The target is Transcription activator effector binding protein, from Pseudomonadota.

Target sequence: MQIKETPDMWALRLTKRLCIPEVKQAAQECGRIIENAIASADLTPSGPWLFIAQNLPKTGKMPFDWAICRPIERPNGYRGAIELVHLEPIIVASAVHQGSLRTLFTQGYAPLVAEIERSRHVFSGESREVYHDWNGPGAAYQRIEIQFGLSR

Starting minibinder sequence: MTEAEREFRDFKRSIRSYAREVGSPKALRYANRLIRAVRRAGGARDFFASALYTFNLFGSDLDQMPDEDEDEDEDEDDE

All structures and binding outcomes described here were computed, not measured.

The first step changed binder Tyr53 to Met, and predicted affinity stayed about the same. From helix 3, the tyrosine had rested against target Ile20, Val23 and Leu56. Methionine kept the first two contacts and reached target Phe64 in place of Leu56, suggesting that a flexible hydrophobic chain could stand in for the ring. The starting design remained the baseline.

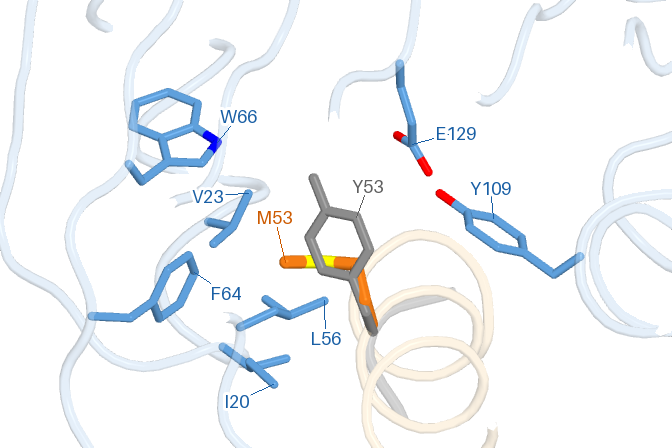
Tyr53 to Met, with the old side chain in gray, the new one in orange and target residues, including Ile20, Val23, Leu56 and Phe64, in blue. Dashes in these pictures mark polar contacts in a single prediction; some don't hold up in repeat predictions, and the text doesn't count them.

The second step combined Phe58 to Pro with Leu62 to Ile, and the variant underperformed in silico. Binder Phe58 had touched target Leu101 and Arg102, and binder Leu62 had also met that arginine. The variant could not be placed reliably on the target and was dropped. Proline removes the aromatic surface and tends to disrupt helices, making it the likelier culprit, although it was not tested alone.

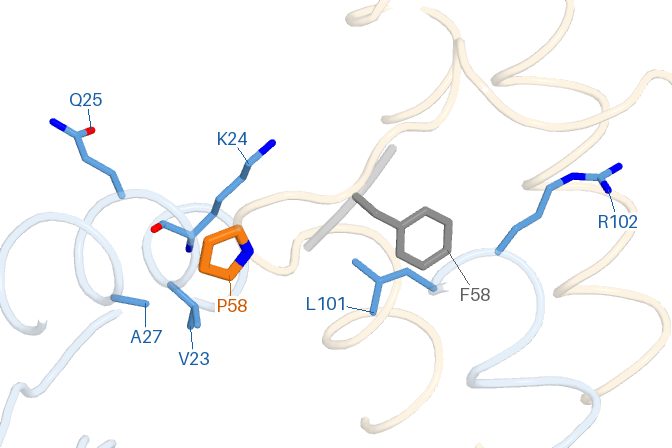
Phe58 to Pro, overlaid on the earlier design's pose, near target Val23, Lys24, Leu101 and Arg102.

Next came Glu7 to Tyr together with Ala49 to Met, and computed binding went down. Binder Glu7 had only grazed target Lys58, while Ala49 sat against target Leu56. No trustworthy pose emerged, so crowding by the larger side chains was only a possibility. Neither edit was kept.

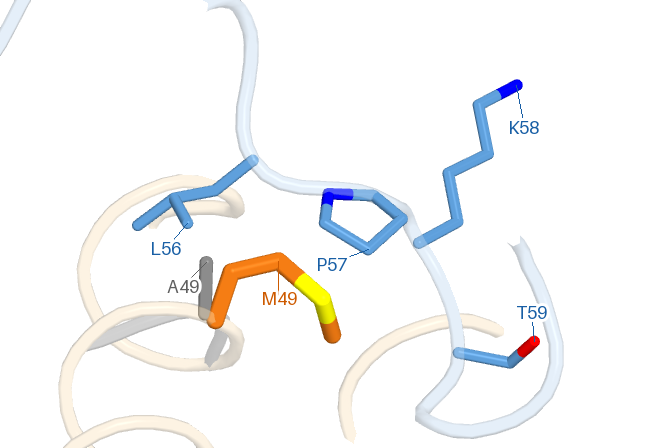
Ala49 to Met beside target Leu56, Pro57, Lys58 and Thr59.

Changing Asn56 to Ile in helix 3 left the modelled interaction essentially unchanged. Both side chains lay against target Ile20 and Pro21. Although these nonpolar partners should suit isoleucine, it reached no additional residue, and the baseline kept its asparagine.

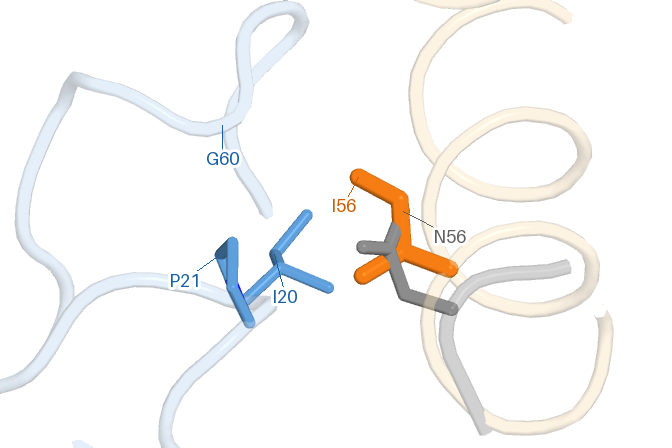
Asn56 to Ile with target Ile20, Pro21 and Gly60.

With Met65 to Tyr, the modelled interface deteriorated. The methionine, in the loop after helix 3, had nestled among target Leu101, Arg102 and Gly138, whereas the variant had no dependable placement. A rigid ring may have fitted poorly where a flexible chain could adapt, and Met65 stayed.

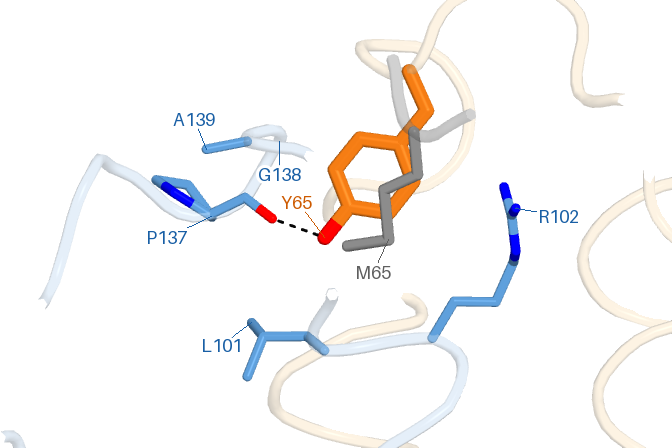
Met65 to Tyr among target Leu101, Arg102, Pro137 and Gly138.

The following step took Ala44 to Ser, and predicted affinity increased. In the loop just before helix 3, alanine had made no lasting contact with the target. Serine formed a hydrogen bond with target Glu117, and the gain probably came from supplying that carboxylate with a donor while adding very little bulk. This variant became the baseline.

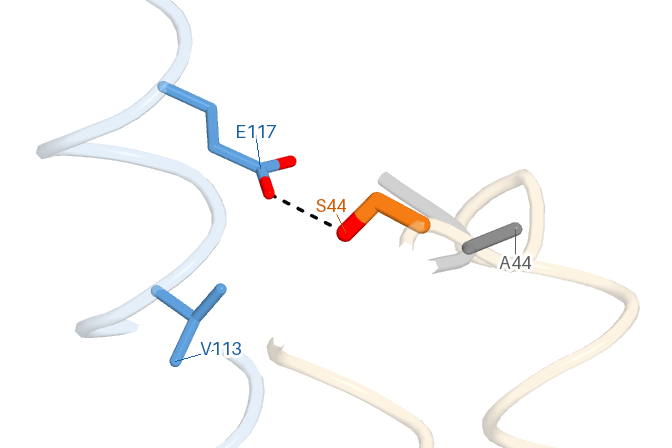
Ala44 to Ser near target Val113 and Glu117.

When Asp46 was changed to Asn, the modelled interaction got stronger. The aspartate, near the start of helix 3, had held a negative charge close to target Glu117. Asparagine, similar in size but neutral, hydrogen-bonded to that glutamate and preserved the contact with target Phe123. Replacing a repulsion with an attraction was the likely benefit, and Asn46 joined Ser44 in the baseline.

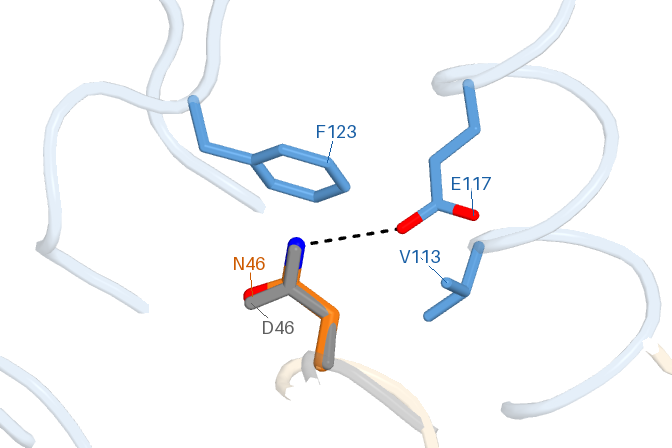
Asp46 to Asn with target Val113, Glu117 and Phe123.

Tyr30 to Leu, in helix 2, sent computed binding down. Tyrosine had lain against target Arg102 and hydrogen-bonded to its backbone. Leucine, shorter and without a hydroxyl, hardly reached that residue, so the position appeared to need the ring's reach, its polar tip or both. The edit was discarded.

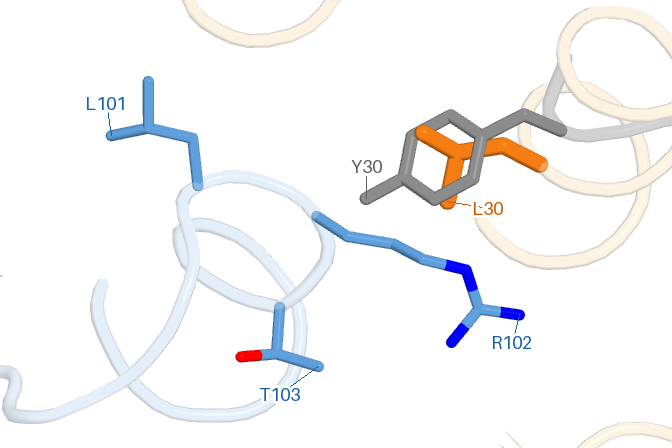
Tyr30 to Leu beside target Leu101, Arg102 and Thr103.

The step from Phe47 to Leu outperformed the baseline in silico. Leucine, on helix 3, kept the contacts with target Ala110 and Val113 but gave up Ala114. Elsewhere, binder Tyr18 met target Pro21, and binder Arg33 and Ala37 met target Thr106. Binder Lys26 no longer sat near the like charge of target Arg102, although the hydrogen bond from binder Asn46 was among the contacts lost. The smaller side chain may have let the binder settle more comfortably as a whole, and it was carried forward.

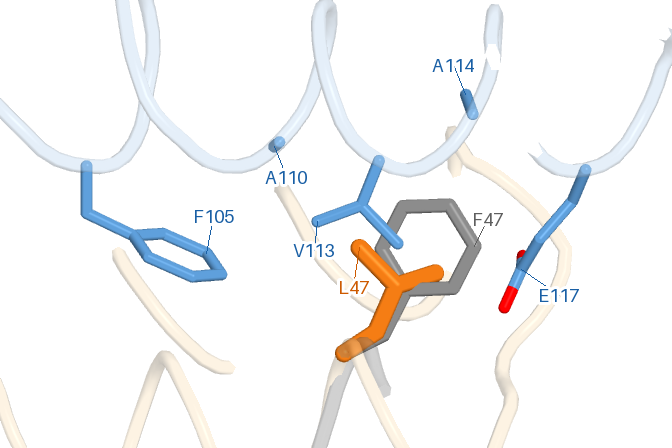
Phe47 to Leu against target Phe105, Ala110, Val113 and Ala114.

After Ala49 to Phe, predicted affinity decreased. Alanine had touched only target Leu56, and the ring added Ile20, Pro57 and Phe64. However, binder Glu7 lost its salt bridge to target Lys58, and binder Ala37 and Leu52 parted from target Thr106 and Thr59, respectively. The extra bulk seemed to gain local contact at the expense of the wider fit, consistent with the earlier variant carrying methionine here. Ala49 was retained.

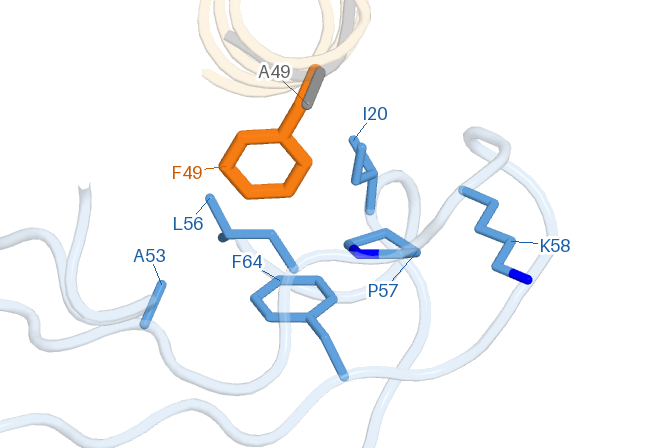
Ala49 to Phe among target Ile20, Leu56, Pro57 and Phe64.

Ser14 to Glu was then paired with Leu62 to Ile, and the modelled interface improved. Serine, on helix 1, had lacked a steady partner, while the longer glutamate lay against target Thr59 and hydrogen-bonded to both it and the backbone of Gly60. Isoleucine touched target Arg102 as leucine had, and nearby binder Pro66 gained contacts with target Ser100, Ala139 and Ala140 as binder Gln64 and Met65 each lost one. The new hydrogen bonds, the rearranged loop or both could have been responsible. Both edits entered the baseline.

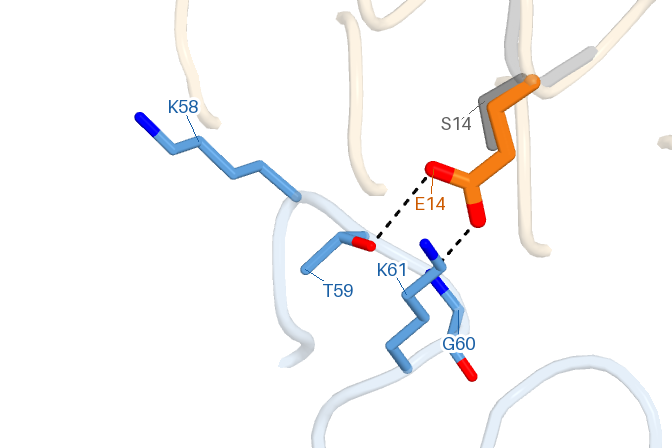
Ser14 to Glu near target Lys58, Thr59, Gly60 and Lys61.

Arg33 to His made no appreciable difference to computed binding. This helix 2 arginine had touched target Arg102 despite their shared positive charge, and histidine contacted target Thr106 instead. Any relief from repulsion may have been offset by the lost packing. The baseline stood.

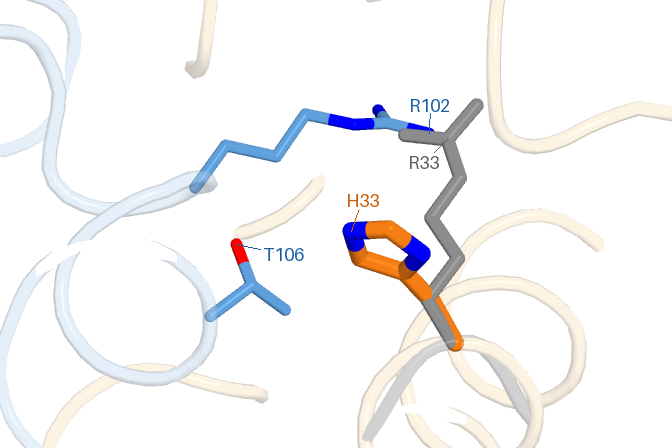
Arg33 to His with target Arg102 and Thr106.

A step combining Thr54 to Val and Ser60 to Tyr performed on a par with the baseline in silico. Valine, close to threonine in shape, kept helix 3 against target Phe105 and added Tyr109, while binder Ser50 lost its contact with Phe105. In the loop, Ser60 had only brushed target Lys24, and tyrosine found no stable partner. Neither edit was adopted.

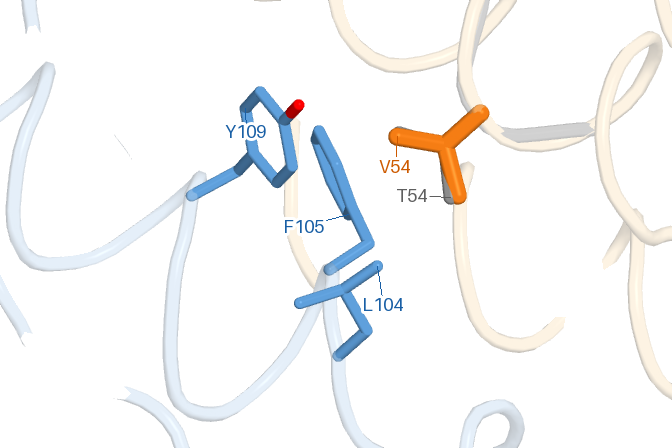
Thr54 to Val beside target Leu104, Phe105 and Tyr109.

With Asn46 to Lys and Leu47 to Trp together, the modelled interaction got weaker. In this baseline Asn46 again hydrogen-bonded to target Glu117; lysine, despite its complementary charge, kept only the contact with target Phe123. Tryptophan bonded to Glu117 itself and added target Phe105 and Ala114 to leucine's partners, but binder Glu14 lost its hydrogen bond to target Thr59, and binder Ala37 left target Thr106. A large ring may have shifted the binder, in keeping with leucine's advantage over phenylalanine, though the two effects could not be separated. The pair was set aside.

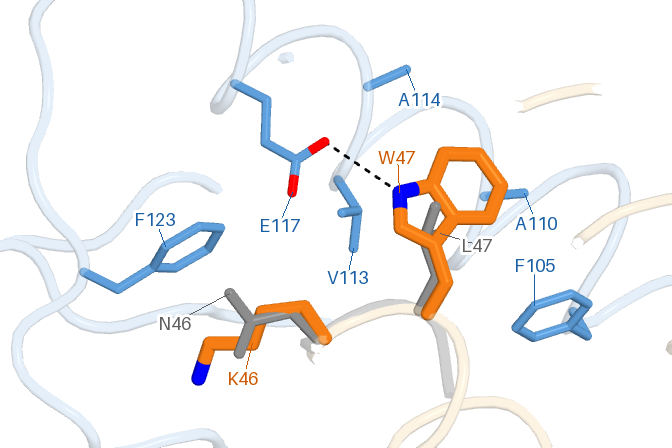
Leu47 to Trp and Asn46 to Lys with target Phe105, Ala110, Val113, Ala114, Glu117 and Phe123.

Ser50 to Leu and Asn56 to Leu, both on helix 3, together decreased predicted affinity. Leu50 kept serine's contacts with target Phe105 and Tyr109 and extended to target Leu56 and Phe148, while binder position 56 still met target Ile20 and Pro21. Several contacts formed elsewhere, but binder Glu14 lost its bond to target Thr59, and binder Asn46 and Leu52 separated from target Phe123 and Ile20. Since isoleucine had been tolerated at 56, overfilling at 50 was a plausible but unproven cause. The baseline was unchanged.

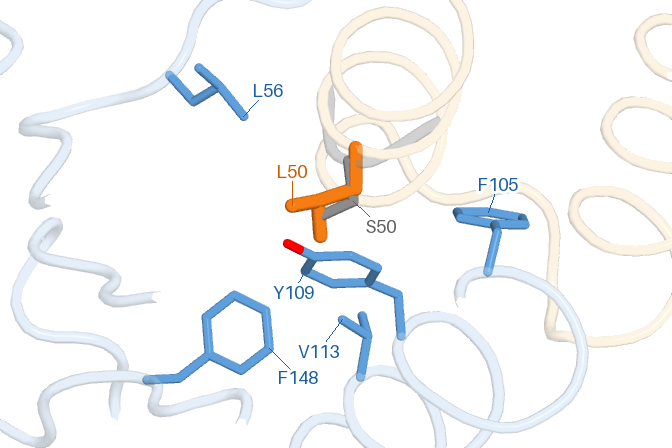
Ser50 to Leu among target Leu56, Phe105, Tyr109 and Phe148.

Changing Tyr53 to Asn left computed binding roughly level. In this baseline the tyrosine touched target Val23, Leu56, Trp66 and Glu129, hydrogen-bonding to the last two. Asparagine retained only Leu56, while binder Leu57 gained a contact with target Lys24. The contacts did not explain why so much could be given up at so little cost, though methionine had also been tolerated here. Tyr53 was kept.

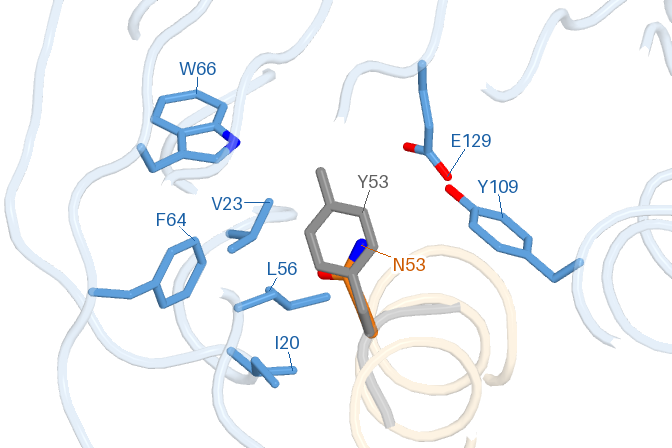
Tyr53 to Asn near target Val23, Leu56, Trp66 and Glu129.

The best design overall carried Ser14 to Glu, Ala44 to Ser, Asp46 to Asn, Phe47 to Leu and Leu62 to Ile. It far outperformed the starting design in silico, and its interface was predicted with confidence.

Final sequence: MTEAEREFRDFKREIRSYAREVGSPKALRYANRLIRAVRRAGGSRNLFASALYTFNLFGSDIDQMPDEDEDEDEDEDDE

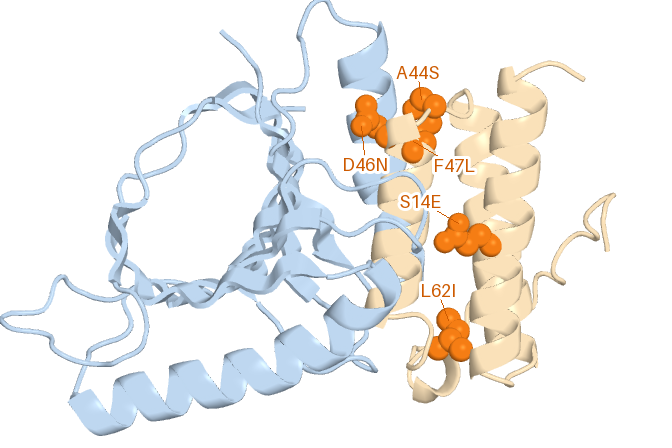
The whole final complex, with the target in pale blue, the binder in pale orange and the side chains that differ from the start as orange spheres.

The predictions favored a binder that covered this target's nonpolar surface with closely fitting side chains. Binder Leu34, Ala37, Val38, Ser50, Ala51 and Thr54 surrounded target Phe105, while binder Leu52, Asn56 and Leu57 covered target Ile20, Pro21 and Val23. A medium hydrophobic residue was preferred at binder position 47, and small ones at 49 and probably 50. Around target Leu101 and Arg102, the models favored keeping binder Tyr30, a flexible Met65 and, less certainly, an aromatic Phe58.

Among polar contacts, they favored neutral hydrogen-bond donors at binder positions 44 and 46, facing target Glu117. They also favored binder Glu14 reaching target Thr59 and Gly60, although it was tested only alongside Ile62. Binder positions 33, 53, 54, 56 and 60 accepted some substitutions without predicted gain. The predictions argued against a negative charge beside target Glu117, probably against proline in helix 3, and against bulky side chains that added local contacts while costing others across the interface.